# Designing a minibinder against a regulator of ribonuclease activity B domain-containing protein from Paracoccaceae

Target: MSDWDYEHQKAVTALTLKQIAEEGDLDEAVEVTLDLEFLPGDGADAEACAKALTSFGYEVEVQEDGMISASIGGVPLTLDGVWTQEERATKIALTRGYTPDGWGFWEP

Starting binder: QLYYGTLRSVIRRLEKEEDPEAKYLIEEYKKISASNKEEIKKLIKILKEEFGMPVPPFNLEELENQ

A model of the two together, with the target as the first chain:
């Protein structure tokens, strides 16, 4: 059973988005393709994790170093938009031995 | 156009682009201990200023200093 601190991570995501908005001068209506990153832990099952994320609509890449990247378009650059994807993908990944390691996107 | 991401994601993207000007940064990243915050900050500054790849403070500095 995972002990990932979702409440803490949501607060980090909110702070990060606030700083991006202040620095990037981005419109509140902006939608991005969000790239979510996951690190393999003990017992990580890359095939199972990739299949599960793919079934939820993510475009998935298993990297040479064992990390998994999951991407999804049309994400509003808001806490609700980003956190919805981060939370869902994190729950999927944790049950397959992967832990979240941040996210990124191209400025539109 | 800017890419916002974690340090690892940004370095991975630079590796894929095979930018010769970034080669030394990628080599330095691979040598830096994750606990060496001053070297990481220097690397992040270069990524933002020289390569247009800002690493927003969502994992490293801001959490630990709240």
């Amino acid at each position: 059973m995972s002990d990932w601190d979702y409440e803490h991570q949501k607060a980090v995501t909110a702070l990060t988005l606030k700083q991006i908005a202040e620095e990037g001068d981005l419109d509140e209506a902006v939608e991005v393709t969000l790239d979510l990153e996951f690190l393999p832990g003990d017992g990580a099952d890359a095939e199972a994790c990739a299949k599960a994320l793919t079934s939820f609509g993510y475009e998935v890449e298993v990297q040479e170093d064992g990390m998994i990247s999951a991407s999804i378009g049309g994400v509003p650059l808001t806490l609700d938009g980003v956190w919805t994807q981060e939370e869902r993908a994190t729950k999927i990944a944790l049950t397959r031995g992967y832990t979240p390691d941040g996210w990124g996107f191209w400025e539109p | 156009q800017l890419y916002y991401g974690t340090l690892r994601s940004v370095i991975r993207r630079l590796e894929k682009e095979e930018d010769p000007e970034a080669k030394y940064l990628i080599e330095e990243y691979k040598k830096i201990s994750a606990s060496n915050k001053e070297e990481i900050k220097k690397l992040i500054k270069i990524l933002k200023e020289e390569f247009g790849m800002p690493v927003p403070p969502f994992n490293l500095e801001e959490l630990e200093n709240q």

All structures and binding outcomes here are computed, not measured.

## Step 1: p.Pro56Ile/p.Glu62Tyr

Problem: In the binder, loop residue Pro56 rests on target Thr16 and Ile20, and helical Glu62 grazes target Leu15. Are these substitutions predicted to strengthen or weaken binding?

Solution: Predicted to strengthen it, so this becomes the template, the best design so far. Ile56 additionally reaches target Trp103, while Tyr62 finds no steady partner. Binder Phe58 also settles against target Gln9, Pro100 and Asp101. Better hydrophobic packing may explain the gain.

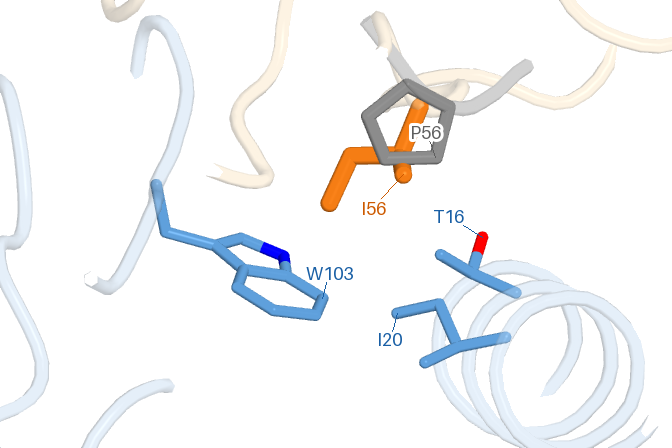
Position 56 in p.Pro56Ile, old side chain gray and new orange, with target Thr16, Ile20 and Trp103 in blue. The close-ups each come from a single predicted structure, whose polar contacts are dashed; the text goes by what most predictions agree on, which may be fewer bonds.

## Step 2: p.Tyr62Glu

Problem: Binder Tyr62 has no lasting target contact. Does restoring glutamate gain or lose predicted affinity?

Solution: It gains substantial predicted affinity and becomes the template, leaving Ile56 as the only change from the start. Glu62 has no steady partner either, so contacts do not explain this.

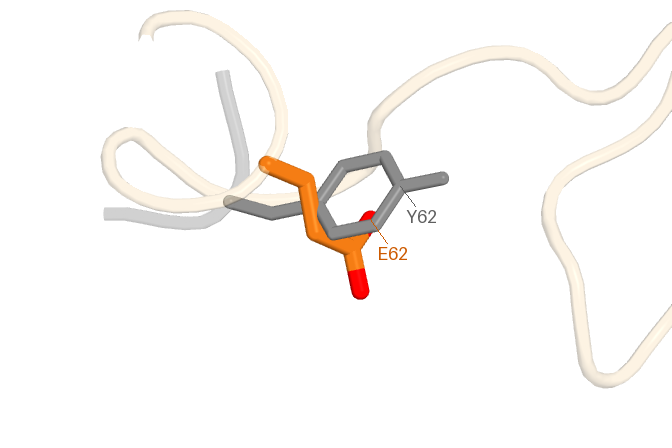
The p.Tyr62Glu site, with no target residue close enough to draw.

## Step 3: p.Ile56Phe/p.Pro57Asn

Problem: Binder Ile56 touches target Thr16, Ile20 and Trp103; Pro57 packs and hydrogen-bonds against Thr16. If built, would this variant be expected to beat the template?

Solution: Probably not; it would fall far short. Phe56 shifts toward target Gln19 and Glu23, Asn57 bonds to Thr16 and Gln19, and binder Leu63 leaves target Leu15. Losing proline's rigidity may unsettle the loop.

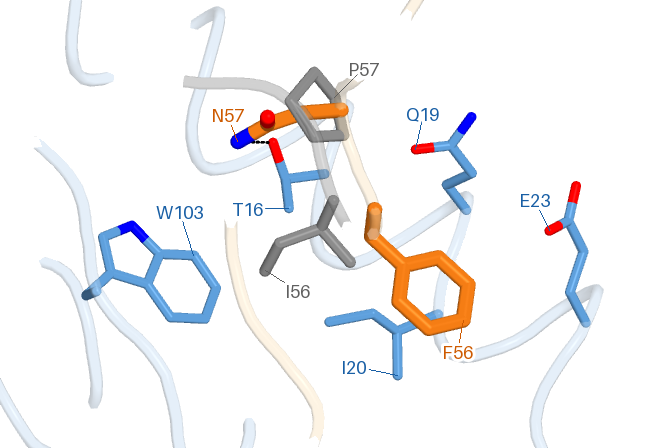
Substitutions p.Ile56Phe/p.Pro57Asn beside target Thr16, Gln19, Ile20, Glu23 and Trp103.

## Step 4: p.Glu18Asp/p.Glu28Lys

Problem: Neither binder Glu18, in a loop, nor Glu28, in the second helix, steadily touches the target. Is binding predicted to strengthen or weaken?

Solution: Predicted to strengthen, and both substitutions join the template. Neither makes steady contact. Reduced negative charge might suit this acidic target, but their contributions cannot be separated.

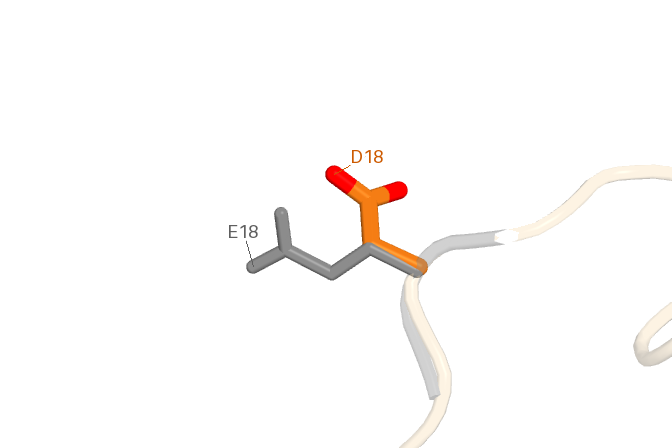
The p.Glu18Asp site, with no target residue within drawing range.

## Step 5: p.Tyr3Phe/p.Met53Trp

Problem: Binder strand residue Tyr3 hydrogen-bonds to target Asp35 and lies against Gly104, Phe105 and Trp106. Binder loop residue Met53 brushes Trp106. Is predicted affinity gained or lost?

Solution: Predicted affinity drops sharply, and the template stands. The complex cannot be modelled reliably, so the missing hydroxyl and bulky tryptophan are only suspects.

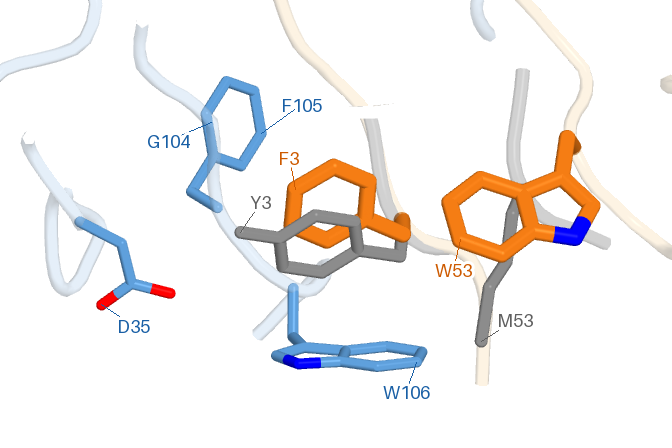
Substitutions p.Tyr3Phe/p.Met53Trp with target Asp35, Gly104, Phe105 and Trp106.

## Step 6: p.Arg13Glu/p.Ile56Trp

Problem: Arg13, in the binder's first helix, forms a salt bridge with target Asp35; Ile56 contacts target Thr16, Ile20 and Trp103. Would this variant be expected to outperform the template?

Solution: Probably not; it would trail badly. Glu13 bonds to target Trp106 but sits near the like-charged Asp35. Trp56 trades Trp103 for Gln19 and Glu23. Repulsion or excess bulk could be responsible.

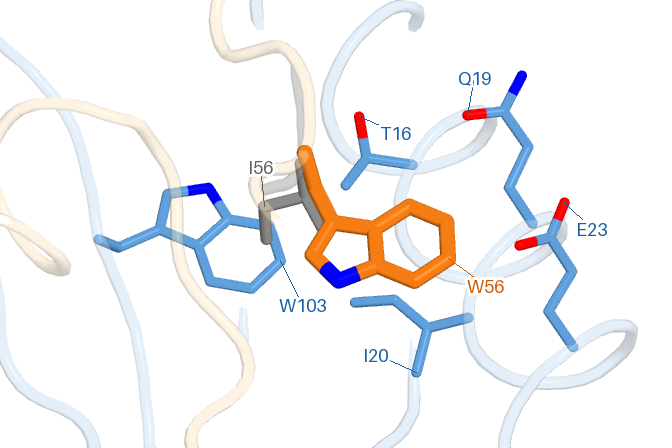
Substitution p.Ile56Trp among target Thr16, Gln19, Ile20, Glu23 and Trp103.

## Step 7: p.Tyr4Thr/p.Ile56Leu

Problem: Binder Tyr4 pairs backbones with target Phe105 and packs against it and Ile20, which binder Ile56 also touches. Do the substitutions strengthen or weaken predicted binding?

Solution: They are predicted to weaken it, and are dropped. Leu56 keeps isoleucine's partners. Thr4 retains the pairing and bonds to target Glu107 but loses Ile20, suggesting it is too short.

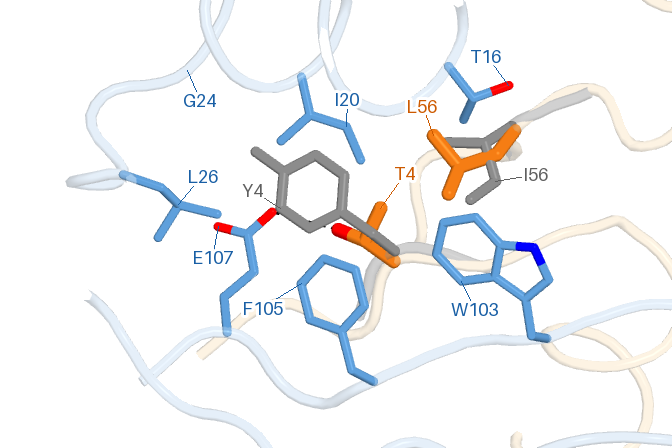
Substitutions p.Tyr4Thr/p.Ile56Leu with target residues including Thr16, Ile20, Trp103, Phe105 and Glu107.

## Step 8: p.Tyr3Leu/p.Leu60Asn

Problem: Binder Tyr3 links target Asp35 with Gly104 through Trp106; Leu60, in the last helix, meets target His8. Does computed affinity rise or fall?

Solution: It is predicted to fall steeply, so the template stays. Leu3 keeps only Trp106, Asn60 merely skims His8 and Val12, and binder Thr6 and Ser9 release target Trp103. Both sites probably lose useful packing.

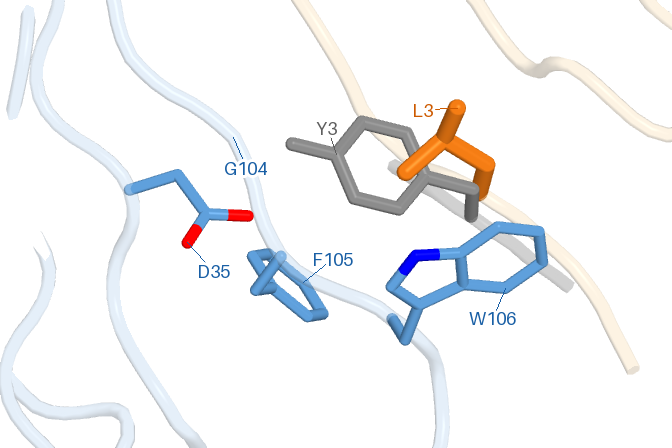
Substitution p.Tyr3Leu near target Asp35, Gly104, Phe105 and Trp106.

## Step 9: p.Ile56Tyr/p.Leu63Ile

Problem: Binder Ile56 sits against target Thr16, Ile20 and Trp103, and helical Leu63 against target Leu15. Is this variant predicted to bind better than the template?

Solution: No; it is expected to fall well behind. Ile63 keeps Leu15, but Tyr56 leaves Thr16 and Trp103 and hydrogen-bonds to target Glu23. Binder Phe58 loses target Trp4 and Gln9, suggesting a displaced loop.

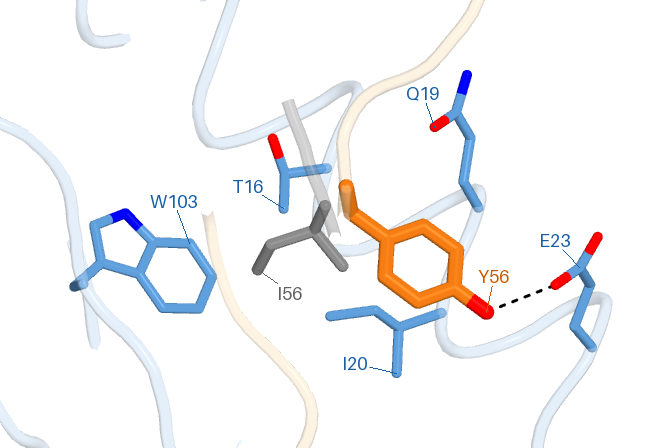
Substitution p.Ile56Tyr with target Thr16, Gln19, Ile20, Glu23 and Trp103.

## Step 10: p.Leu2Met/p.Ile56Phe

Problem: Binder Leu2 packs against target Glu107 and bonds to it through the backbone; Ile56 touches target Thr16, Ile20 and Trp103. Is stronger or weaker binding predicted?

Solution: Predicted binding is stronger, making this the template. Met2 preserves leucine's contacts. Phe56 spans Thr16, Gln19, Ile20 and Glu23, and binder Tyr4 gains target Gly24 and Glu107. Broader helix coverage may help. Unlike step 3, Phe56 has Pro57 beside it, though neither substitution is tested alone.

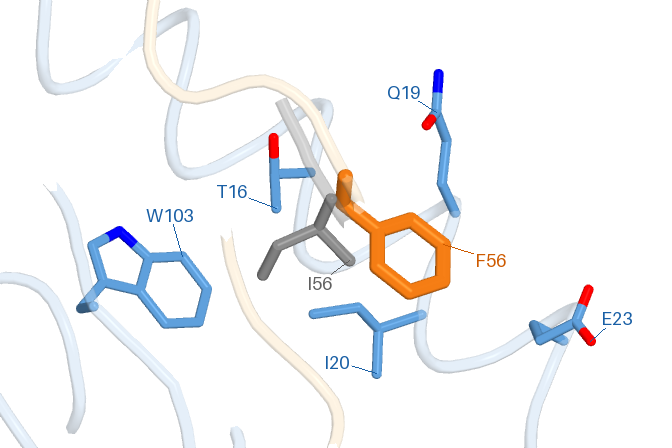
Substitution p.Ile56Phe alongside target Thr16, Gln19, Ile20, Glu23 and Trp103.

## Step 11: p.Asn59Gln/p.Leu60Phe

Problem: Binder loop residue Asn59 grazes target Val12, and Leu60 leans on target His8. Does this pair gain or lose modelled affinity?

Solution: It loses much predicted affinity and is discarded. Neither new residue holds the target, and binder Tyr4 slips off target Ile20 and Gly24. The larger side chains may shift the binder's seating.

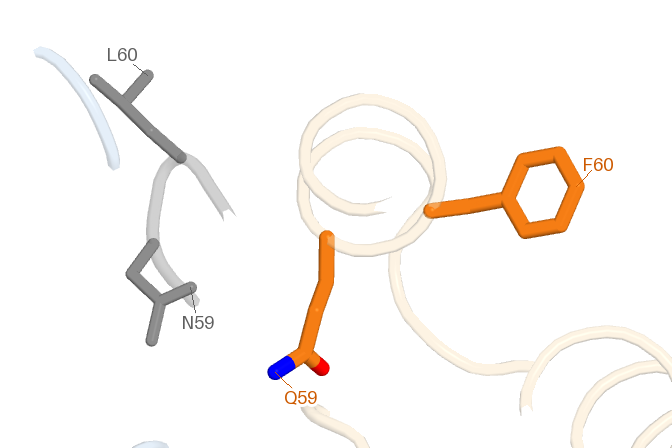
Substitutions p.Asn59Gln/p.Leu60Phe, with the old binder overlaid on the new pose and no target residue near enough to draw.

## Step 12: p.Tyr4Phe

Problem: Binder Tyr4 now touches target Ile20, Gly24, Leu26, Phe105 and Glu107. Would phenylalanine be expected to beat it?

Solution: Probably not; they would be about even, so tyrosine stays. Phe4 loses only Leu26 and keeps the backbone pairing, suggesting the ring matters more than the hydroxyl.

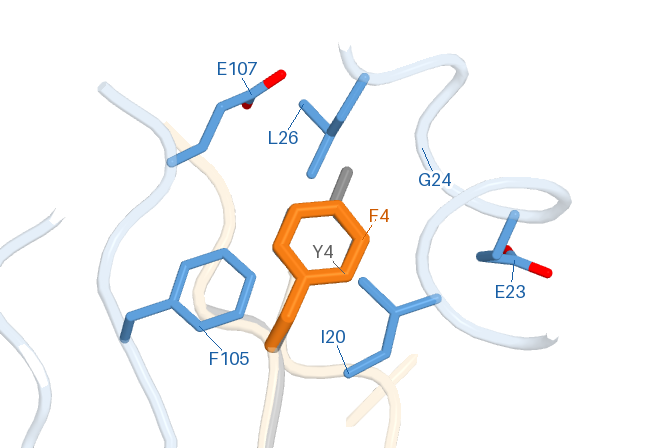
Substitution p.Tyr4Phe amid target residues including Ile20, Gly24, Leu26, Phe105 and Glu107.

## Step 13: p.Gln1Glu/p.Arg8Tyr

Problem: Binder Gln1 touches target Trp106 and bonds to Glu107's backbone. Helical Arg8 contacts target Glu37 and Met67 and forms a salt bridge with Asp101. Is binding predicted to tighten or weaken?

Solution: Predicted to weaken; the template is kept. Both positions retain their packing, but the hydrogen bond and salt bridge disappear. A more negative binder probably suits this acidic surface less.

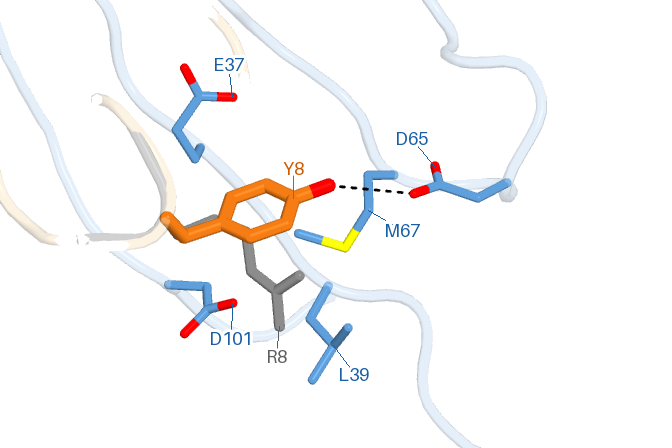
Substitution p.Arg8Tyr near target Glu37, Leu39, Asp65, Met67 and Asp101.

## Step 14: p.Tyr4Leu/p.Lys16Met

Problem: Binder Tyr4 reaches from target Phe105 to Gly24 and Leu26, and helical Lys16 forms a salt bridge with target Glu61. Is computed affinity gained or lost?

Solution: A large loss is predicted, and neither substitution is kept. Leu4 misses Gly24 and Leu26, while neutral Met16 only brushes Glu61. Reduced packing and the lost charge pair may both contribute.

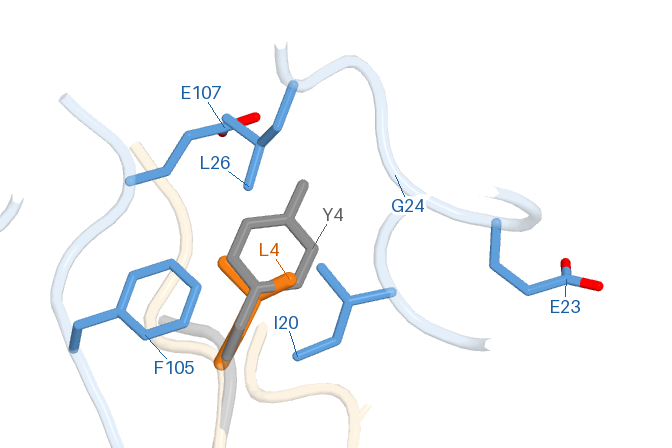
Substitution p.Tyr4Leu with target residues including Ile20, Gly24, Leu26 and Phe105.

## Step 15: p.Met2Lys/p.Phe58Leu

Problem: Binder Met2 holds target Glu107; loop residue Phe58 nestles among target Trp4, Gln9 and Pro100 through Trp103. Would this variant be expected to surpass the template?

Solution: Probably not; its predicted binding is far weaker. Lys2 keeps methionine's contacts, but Leu58 retains only Asp101 and a backbone bond to Gln9. Leucine likely underfills the ring's pocket.

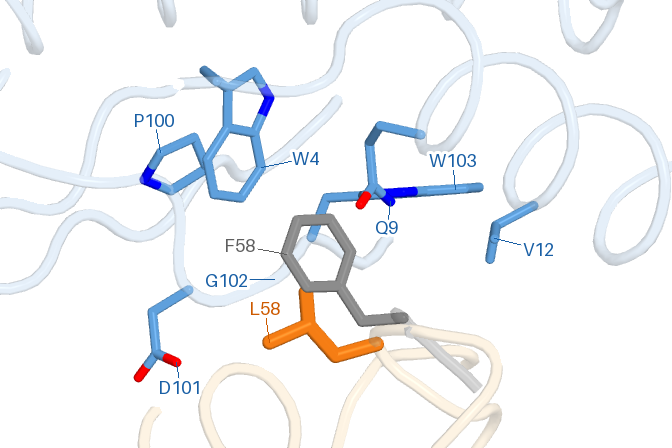
Substitution p.Phe58Leu among target residues including Trp4, Gln9, Pro100, Asp101 and Trp103.

## Step 16: p.Arg13Glu

Problem: Binder Arg13 forms salt bridges with target Asp35 and Glu37. Is reversing its charge predicted to strengthen or weaken binding?

Solution: Neither; predicted binding stays about the same, and arginine remains. Glu13 lies near Asp35 but bonds to target Trp106, while binder Arg12 pairs with Glu37, perhaps compensating. This points toward Trp56 in step 6, although the template differed.

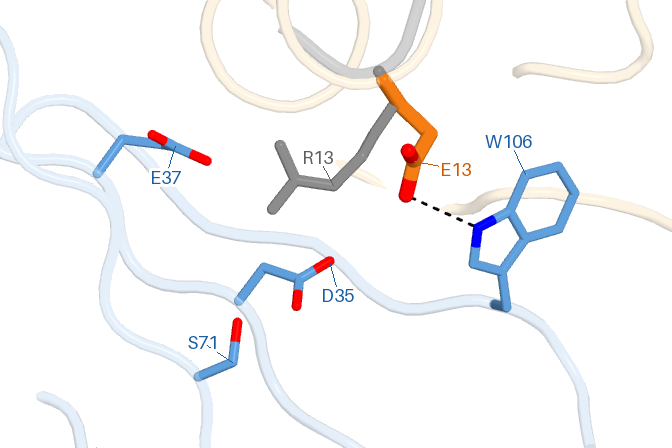
Substitution p.Arg13Glu beside target Asp35, Glu37, Ser71 and Trp106.

## Step 17: p.Gln1Ile/p.Pro57Ser

Problem: Binder Gln1 touches target Trp106 and hydrogen-bonds to Glu107; Pro57's backbone bonds to target Thr16. Does modelled affinity rise or fall?

Solution: Predicted affinity falls markedly, leaving the template unchanged. Ile1 packs against Trp106 and Glu107 without the bond, Ser57 only skims Val12 and Thr16, and binder Phe56 loses target Gln19 and Glu23. Again, proline may hold the loop in shape.

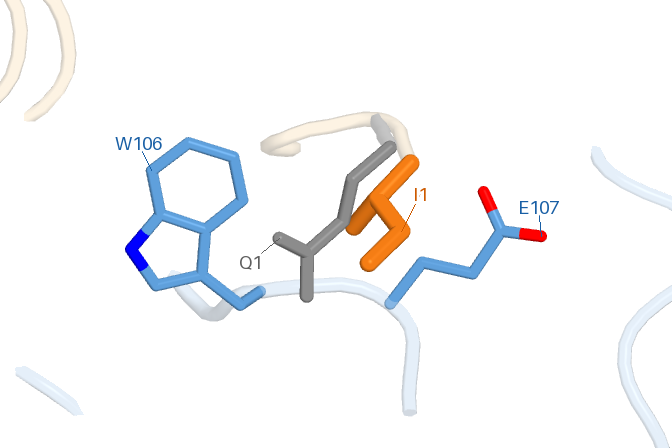
Substitution p.Gln1Ile next to target Trp106 and Glu107.

## What the target wants

The best design comes from step 10. Relative to the start, it carries p.Leu2Met/p.Glu18Asp/p.Glu28Lys/p.Pro56Phe, and it is predicted to bind far better through a confidently modelled interface.

Final binder: QMYYGTLRSVIRRLEKEDDPEAKYLIEKYKKISASNKEEIKKLIKILKEEFGMPVFPFNLEELENQ

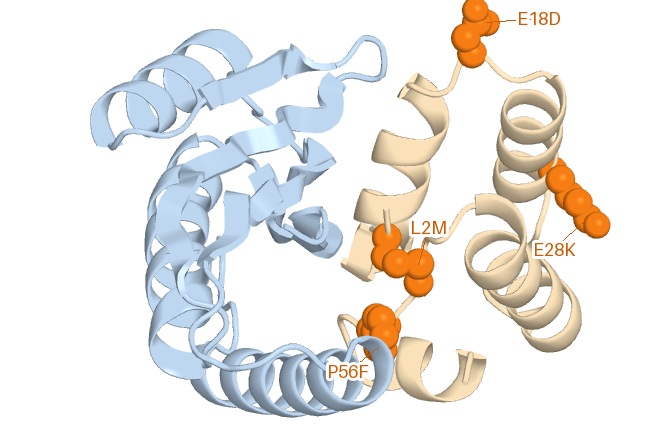
The final complex, target pale blue and binder pale orange, with side chains differing from the start as orange spheres.

The predictions favor a binder strand paired with target Phe105, with Tyr3 bonding to target Asp35 and either tyrosine or phenylalanine at position 4. Along the binder's first helix, they favor positive residues at 8 and 16 facing target Asp101 and Glu61, while position 13 tolerates charge reversal.

In the binder's loop, they favor isoleucine or phenylalanine at 56 against target Thr16 and Ile20, proline at 57 and phenylalanine in the pocket at 58, followed by Leu60 against target His8.

They argue against smaller side chains at binder positions 3, 4 and 58, tryptophan or tyrosine at 56, and replacing Gln1, Pro57 or Leu60. These warnings come from paired substitutions, so each individual residue's role remains an inference.